# Binding an SCP2 domain with an antibody Fv

This site on an SCP2 domain-containing protein from Gammaproteobacteria poses a mixed chemical problem. Hydrophobic side chains lie among lysines, glutamines and exposed backbone, so a binder must cover nonpolar surface without stranding polar groups away from water.

Target sequence: MKMTLLLIALGLKLQANALLDQSFRKKIRHINRIVVIKTADGKHSYSYLFRNNMIFCHPGSNKHATVELIWADPEKALQVMLSNEQLDTFSAMGKGELVIKGNFQDALWFTDIAT

Starting Fv: VH: QVQLVQSGAEVKKPGSSVKVSCKASGGSISNEMISWVRQAPGQGLEWMGWILPAANFTNYAQKFQGRVIITADESSNTAYMELNSLKSEDTAVYYCAKYQLGIYEGDYFYPVLFADIWGQGTMVTVSS VL: DIVLTQTPLSLPVSLGDQASISCRSSQSLVNSGGNSNLHWYLQKPGQSPKLLIYKVSNRFSGVPDRFSGSGSGTDFTLKISRVEAEDLGVYFCSQAGPSLRPTFGAGTKLELK

The two are predicted to dock like this:
Amino acid sequence: MKMTLLLIALGLKLQANALLDQSFRKKIRHINRIVVIKTADGKHSYSYLFRNNMIFCHPGSNKHATVELIWADPEKALQVMLSNEQLDTFSAMGKGELVIKGNFQDALWFTDIAT
Amino acid sequence: QVQLVQSGAEVKKPGSSVKVSCKASGGSISNEMISWVRQAPGQGLEWMGWILPAANFTNYAQKFQGRVIITADESSNTAYMELNSLKSEDTAVYYCAKYQLGIYEGDYFYPVLFADIWGQGTMVTVSS
Amino acid sequence: DIVLTQTPLSLPVSLGDQASISCRSSQSLVNSGGNSNLHWYLQKPGQSPKLLIYKVSNRFSGVPDRFSGSGSGTDFTLKISRVEAEDLGVYFCSQAGPSLRPTFGAGTKLELK
């Protein structure tokens, strides 16, 4: 439940930044990427679609994702994502708490724009 | 193949600053982790910090926090390390190095973090 | 930070000898995937360090098969089956674990008797 709310809130934050923040709009200009965040148990997933300088979101996975960020544990995902620290995200990858499937450069870019 | 070429040797007085450059060729630094490692004469390797330009992110060793500034200029494909308030114990060869962030096994990316390409080193001598 | 302790610090050899260098870490280097991110570098006299072995036992491109690495957890070993003149120099083990903060062993100088 808390994990689902966090994923929705992230989508709203990204959409608000796309409307209100010129610096953020430069970072997403001409980007066509689909990012999925999900948990390994399959109980939580959310998709963030970047196209035409806009951001669309939907619950669930997307088979056209360019990258998937897969968290082993929803509680750890909450802790790391709420810290809003990029170093915590990279450390989670090193520990195997976060697994990256697909294009790592898209994951790296996403971590920059999401914080 | 990426190559890293560093600026030339420098002689500095205590209390001054040094800025060493590390120019990449054969590839862009934008998506690379560029690290700075120093080696005092006759001693081992000491990590100072790294920059990851694509994530807009730097990390410094605690010993150097507050004295070191690592930057990257993507237009010139060059990373920089500036060390302030120099002391005689800062006399060392300063290396830049490209870290491999990880490897793919199938579609999955696994972080590994090893330095696969090193610059030639820059001798910085700090003496009165 | 994770401390890496190398032994010996100096290893005199004759050409053709087998050489063995130990690296012990202050903490286990095993990640959740069961891998240990422990690496070995060689610094020849007057040169920059160069990668030899990554992830305990994987030889980097161009590294001769007389070099081998082994170990797990906290105890790691680099072996050279038959030392050649080009192998002389200082060997460093290194890790950059989940904290993304590299540390290095103090080095082992491989030198002629």

Numbering is sequential along each chain. Every structure and effect on binding here is predicted by computation, not measured. Each variant is built from, and compared with, the best design so far, called the working design.

## Heavy-chain alanine 55 to leucine, tyrosine 104 to leucine and proline 111 to valine

Predicted affinity falls sharply, and no reliable complex emerges. Heavy-chain Tyr104, in CDR-H3, normally hydrogen-bonds to the backbone of target Gly102 and Phe104. Leucine's side chain cannot, although the other replacements may share the blame.

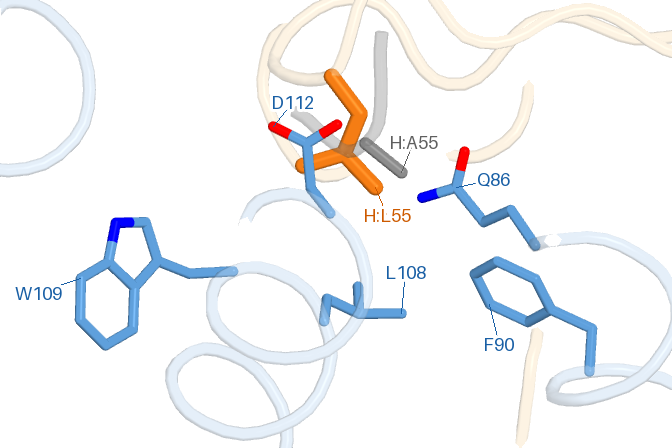
Heavy-chain alanine 55 (gray) to leucine (orange), with target Gln86, Phe90 and Leu108 (blue). In every panel, a dashed line is a polar contact in that particular model; the text follows the consensus of the predictions, so the two can differ.

## Heavy-chain asparagine 31 to leucine, phenylalanine 57 to histidine and aspartate 107 to glutamate

This variant is expected to be a much weaker binder. Heavy-chain positions 31 and 107 keep their partners. In CDR-H2, His57 hydrogen-bonds to target Gln86 but gives up phenylalanine's contact with Leu87 and Phe90, probably a poor trade on a hydrophobic patch.

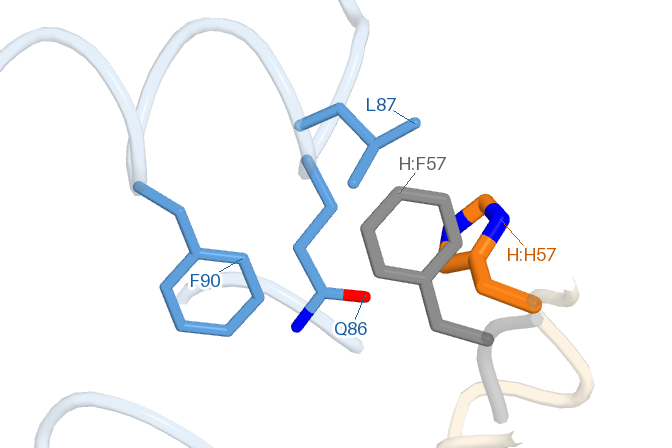
Heavy-chain phenylalanine 57 to histidine, with target Gln86, Leu87 and Phe90.

## Heavy-chain phenylalanine 57 to tyrosine and tyrosine 104 to threonine

The pair is predicted to weaken binding greatly. The binder's placement is uncertain, but threonine may be too short to reach the target backbone, and the new tyrosine brings a hydroxyl toward nonpolar surface.

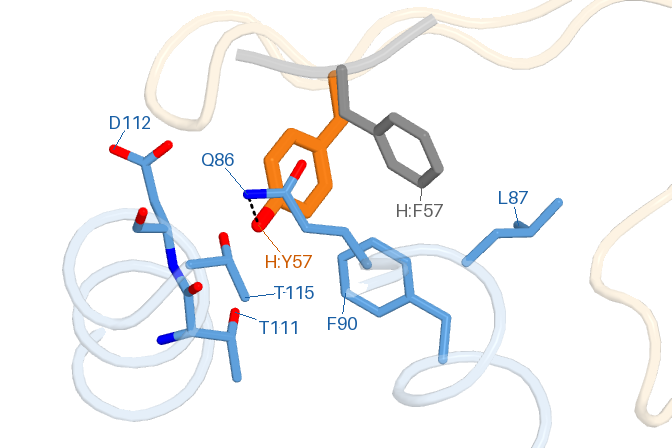
Heavy-chain phenylalanine 57 to tyrosine, with target Gln86, Leu87 and Phe90.

## Heavy-chain alanine 55 to asparagine and phenylalanine 109 to isoleucine

These replacements are expected to hurt. Asparagine hydrogen-bonds to target Gln86 and the Leu108 backbone, but heavy-chain Leu52 and Ala54 lose Leu108. Isoleucine still meets target Ile100 and Phe104, perhaps less fully than a ring does.

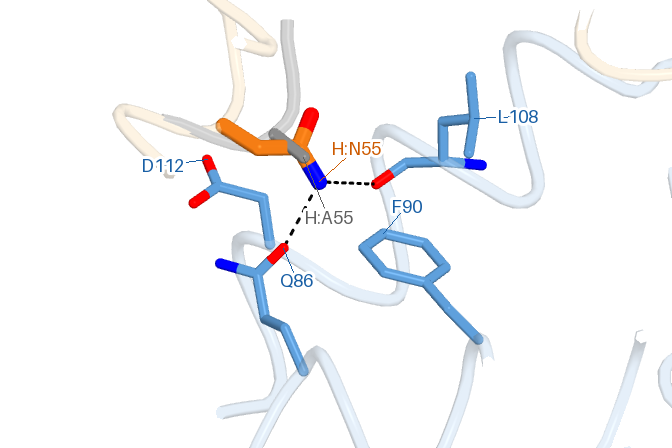
Heavy-chain alanine 55 to asparagine, with target Gln86 and Leu108.

## Heavy-chain phenylalanine 57 to glycine and tyrosine 108 to tryptophan

The result is computed to be very unfavorable. Tryptophan keeps target Val99 and Lys101 and adds Ile70. Glycine, lacking a side chain, abandons target Gln86, Leu87 and Phe90, a loss that plausibly outweighs the gain.

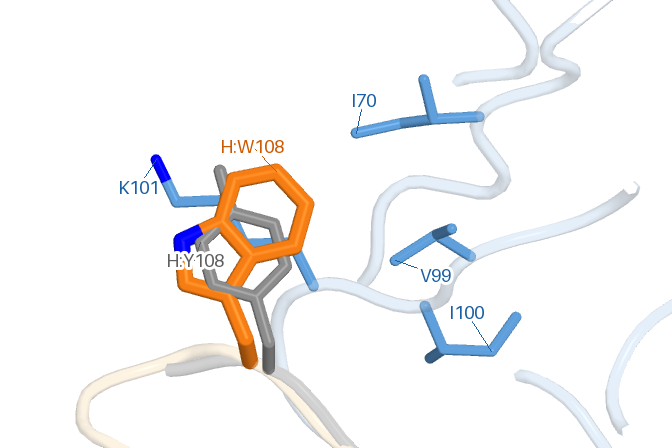
Heavy-chain tyrosine 108 to tryptophan, with target Ile70, Val99 and Lys101.

## Heavy-chain leucine 52 to glutamate, asparagine 59 to tyrosine and proline 111 to tyrosine

Predicted affinity falls. Heavy-chain Tyr59 rests more fully on target Leu87, and heavy-chain Tyr111 retains target Met93 and Gly94. However, where leucine covered target Phe90 and Leu108, glutamate only grazes Leu108. Its charge likely suits these neighbors poorly.

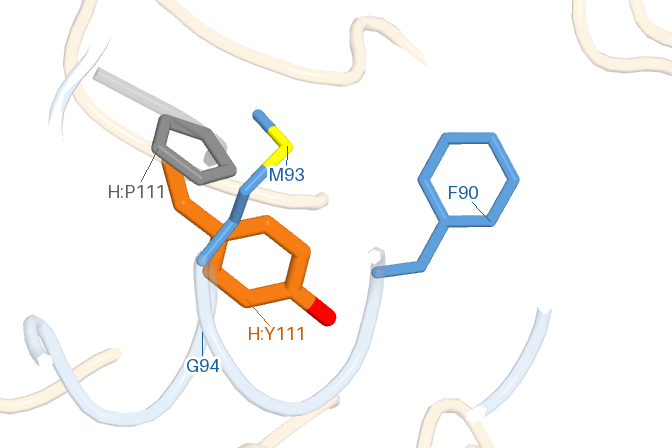
Heavy-chain proline 111 to tyrosine, with target Phe90, Met93 and Gly94.

## Heavy-chain phenylalanine 109 to tryptophan and light-chain leucine 100 to isoleucine

This pair is predicted to strengthen binding, and both replacements enter the working design. Tryptophan preserves the backbone hydrogen bond with target Ile100 and the packing against Ile100 and Phe104, while isoleucine stays on target Phe90. The broader ring may fit better, but unchanged partners and mixed shifts elsewhere leave the cause open.

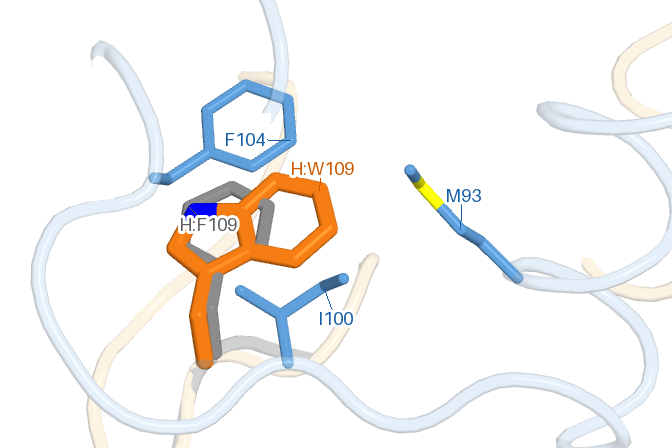
Heavy-chain phenylalanine 109 to tryptophan, with target Met93, Ile100 and Phe104.

## Heavy-chain asparagine 59 to lysine and aspartate 107 to asparagine

A much weaker binder is expected. Both positions keep their contacts, though heavy-chain Leu101 loses target Phe104. Charge may matter: a positive group arrives beside target Leu87, and a negative one disappears beside target Lys101.

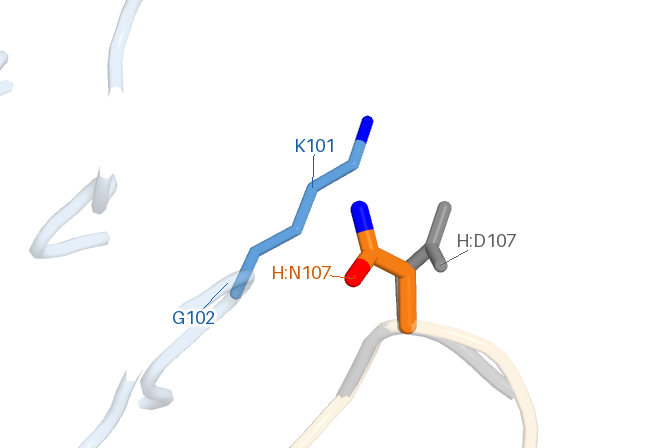
Heavy-chain aspartate 107 to asparagine, with target Lys101 and Gly102.

## Heavy-chain phenylalanine 57 to histidine and tyrosine 108 to histidine

Predicted affinity falls steeply, and the binder sits differently. Heavy-chain His57 moves to target Phe104, Gln105 and Leu108, while heavy-chain His108 finds no lasting partner. The smaller, more polar rings apparently fail to hold the earlier arrangement.

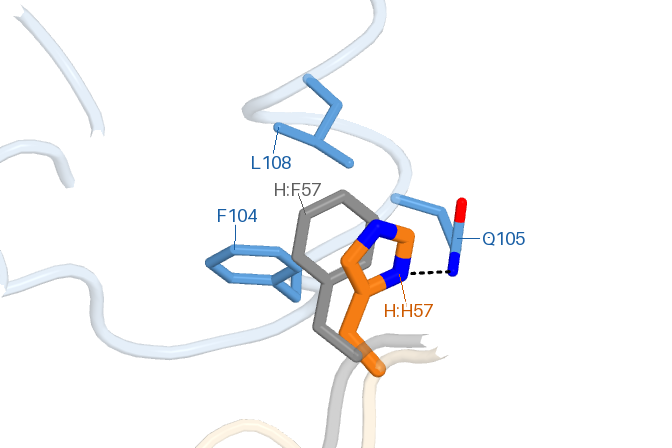
Heavy-chain phenylalanine 57 to histidine near target Phe104, Gln105 and Leu108, with the old binder superposed on the new pose.

## Heavy-chain tyrosine 104 to isoleucine and tyrosine 108 to arginine, with light-chain isoleucine 100 to valine

Together these are expected to hurt badly, and they yield no dependable structure. Possible causes include removing the hydrogen-bonding hydroxyl of heavy-chain Tyr104 and placing arginine near the like-charged target Lys101.

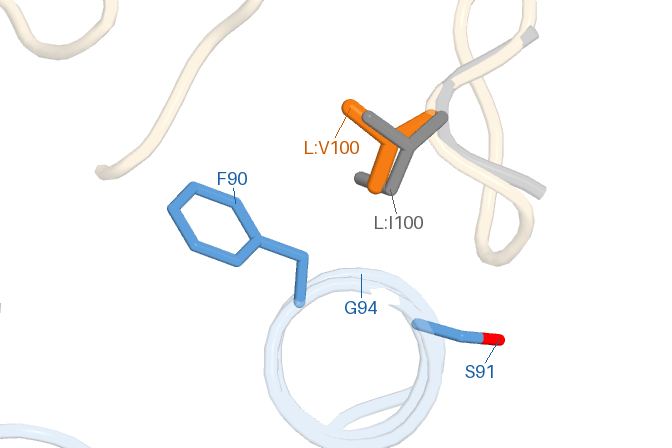
Light-chain isoleucine 100 to valine, overlaid on the earlier pose, with target Phe90, Ser91 and Gly94.

## Heavy-chain tyrosine 108 to phenylalanine and proline 111 to arginine

This combination is computed to be strongly unfavorable, with no trustworthy contacts to explain it. One replacement removes just a hydroxyl. The other exchanges a rigid residue near target Met93 and Gly94 for a long, charged one, possibly unsettling CDR-H3.

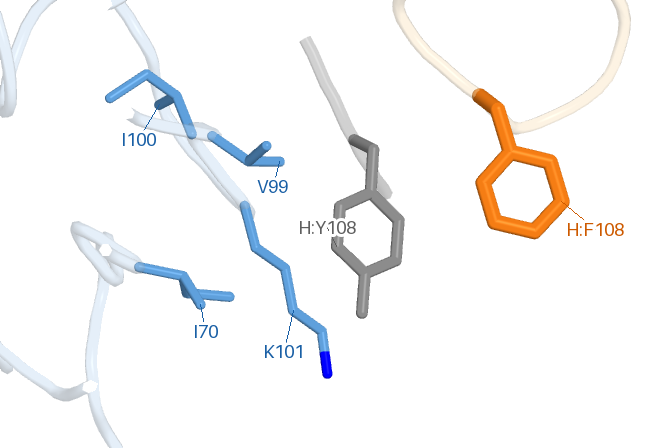
Heavy-chain tyrosine 108 to phenylalanine, overlaid on the earlier pose, with target Val99 and Lys101.

## Heavy-chain aspartate 107 to serine and tyrosine 108 to histidine, with light-chain glycine 97 to aspartate

Binding is predicted to weaken. Serine keeps the backbone bond to target Gly102 but offers Lys101 no countercharge, and histidine loses target Val99. The new aspartate merely brushes target Gly94, probably compensating little.

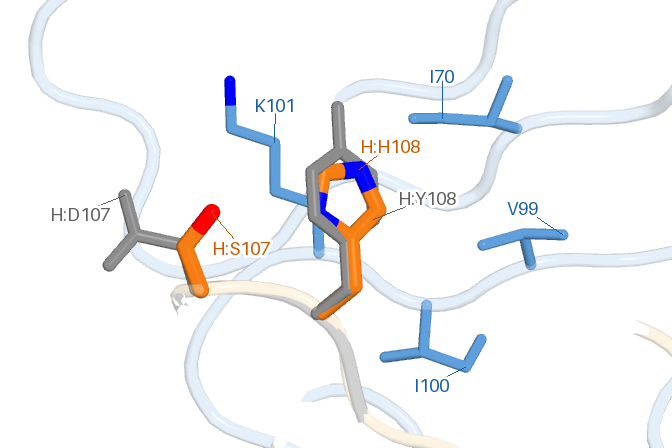
Heavy-chain aspartate 107 to serine and tyrosine 108 to histidine, with target Val99 and Lys101.

## Heavy-chain phenylalanine 57 to threonine and tryptophan 109 to aspartate

Predicted affinity falls a long way, and the binder cannot be placed reliably. Small polar residues presumably cannot replace the rings covering target Leu87 and Phe90 in one patch, and Ile100 and Phe104 in the other.

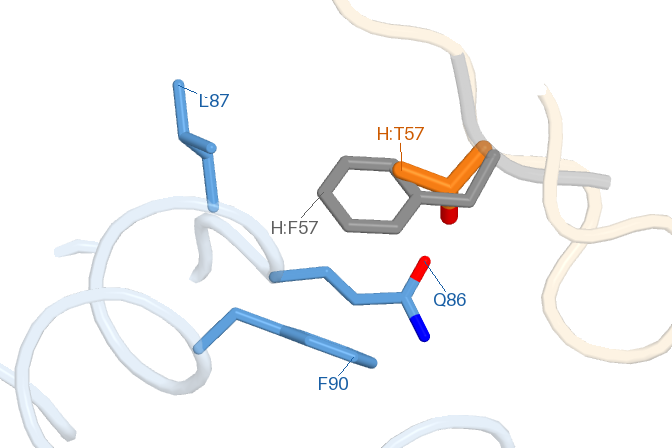
Heavy-chain phenylalanine 57 to threonine, overlaid on the earlier pose, with target Gln86, Leu87 and Phe90.

## Light-chain serine 32 to leucine and proline 98 to leucine

These replacements are expected to help, and both are carried forward. In CDR-L1, Leu32 bonds backbone to backbone with target Lys95 and extends serine's packing from Gly96 to Glu97. In CDR-L3, Leu98 lies against target Lys95, which proline only skimmed. Light-chain Asn31 also gains target Gly94 and Lys95. Lysine's long hydrocarbon stem may explain why a nonpolar neighbor suits it.

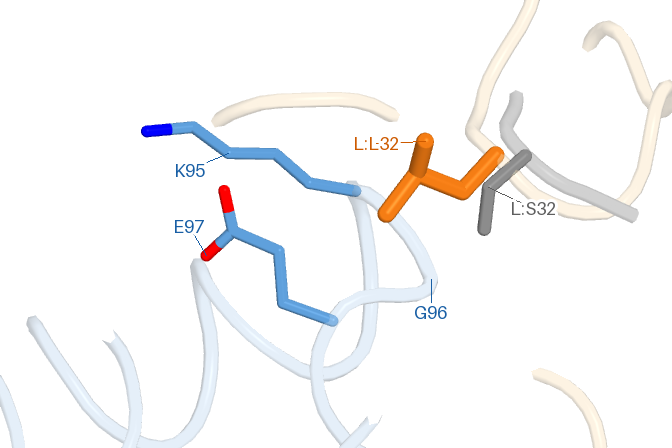
Light-chain serine 32 to leucine, with target Lys95, Gly96 and Glu97.

## Heavy-chain alanine 55 to phenylalanine and light-chain leucine 98 to alanine

This variant is expected to be a weaker binder. Phenylalanine reaches beyond target Leu108 to Trp109 and Asp112, but heavy-chain Leu52 loses Leu108. Alanine still touches target Lys95 and gains a backbone bond to Ser91, yet other light-chain contacts with target Gly94 and Leu87 disappear. Those losses may outweigh the gains.

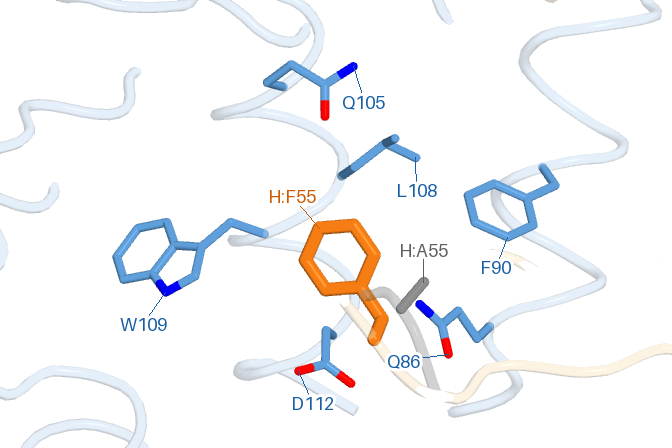
Heavy-chain alanine 55 to phenylalanine, with target Leu108, Trp109 and Asp112.

## Heavy-chain alanine 55 to asparagine and phenylalanine 57 to leucine, with light-chain serine 99 to tyrosine

Predicted affinity rises, and all three replacements are kept. Asparagine adds hydrogen bonds to target Gln86 and the Leu108 backbone. Leucine retains target Gln86, Leu87 and Phe90, suggesting that this position needs hydrophobicity more than aromaticity. Tyrosine packs against target Lys95, whereas serine hardly reached Ser91. Heavy-chain Trp50 and Asn59 also meet target Leu87.

The same asparagine appears earlier in an unfavorable pair, so its companions evidently matter, and its own contribution remains unknown.

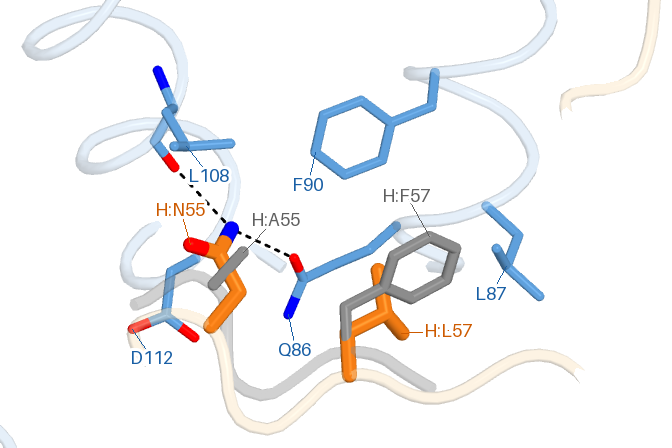
Heavy-chain phenylalanine 57 to leucine and alanine 55 to asparagine, with target Gln86, Leu87, Phe90 and Leu108.

## The resulting design

This last variant is the best overall, and is expected to be a far stronger binder than the start. It carries heavy-chain Asn55, Leu57 and Trp109, and light-chain Leu32, Leu98, Tyr99 and Ile100.

Final Fv: VH: QVQLVQSGAEVKKPGSSVKVSCKASGGSISNEMISWVRQAPGQGLEWMGWILPANNLTNYAQKFQGRVIITADESSNTAYMELNSLKSEDTAVYYCAKYQLGIYEGDYWYPVLFADIWGQGTMVTVSS VL: DIVLTQTPLSLPVSLGDQASISCRSSQSLVNLGGNSNLHWYLQKPGQSPKLLIYKVSNRFSGVPDRFSGSGSGTDFTLKISRVEAEDLGVYFCSQAGLYIRPTFGAGTKLELK

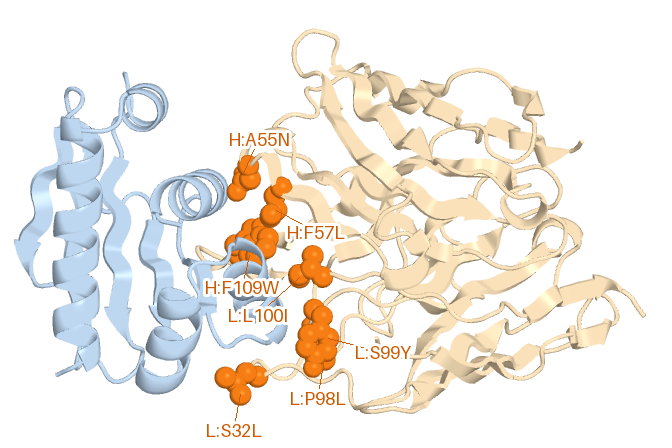
The final complex, with the target pale blue, the binder pale orange and the replaced side chains as orange spheres.

## What this target wants

Because replacements come in groups, preferences at single positions are inferences.

On the target's helices, the predictions favor nonpolar side chains around Phe90, supplied by heavy-chain Leu52 and Leu57 and light-chain Ile100. Beside them, heavy-chain Asn55 and Asn31 hydrogen-bond to target Gln86 and Gln105, respectively.

Along target Val99 to Phe104, they favor a heavy-chain CDR-H3 that pairs with the backbone, using Tyr104 for hydrogen bonds, Asp107 and Tyr108 against target Lys101, and a large aromatic at position 109. Around target Lys95 and Gly96, they favor larger, uncharged side chains at light-chain positions 32, 98 and 99.

The predictions argue against polar residues or glycine at heavy-chain 57, acids at heavy-chain 52 or 109, and bulky hydrophobic residues at heavy-chain 55. Every variant that replaces heavy-chain Tyr104, Asp107, Tyr108 or Pro111 is also predicted to bind more weakly, even when the replacement looks conservative.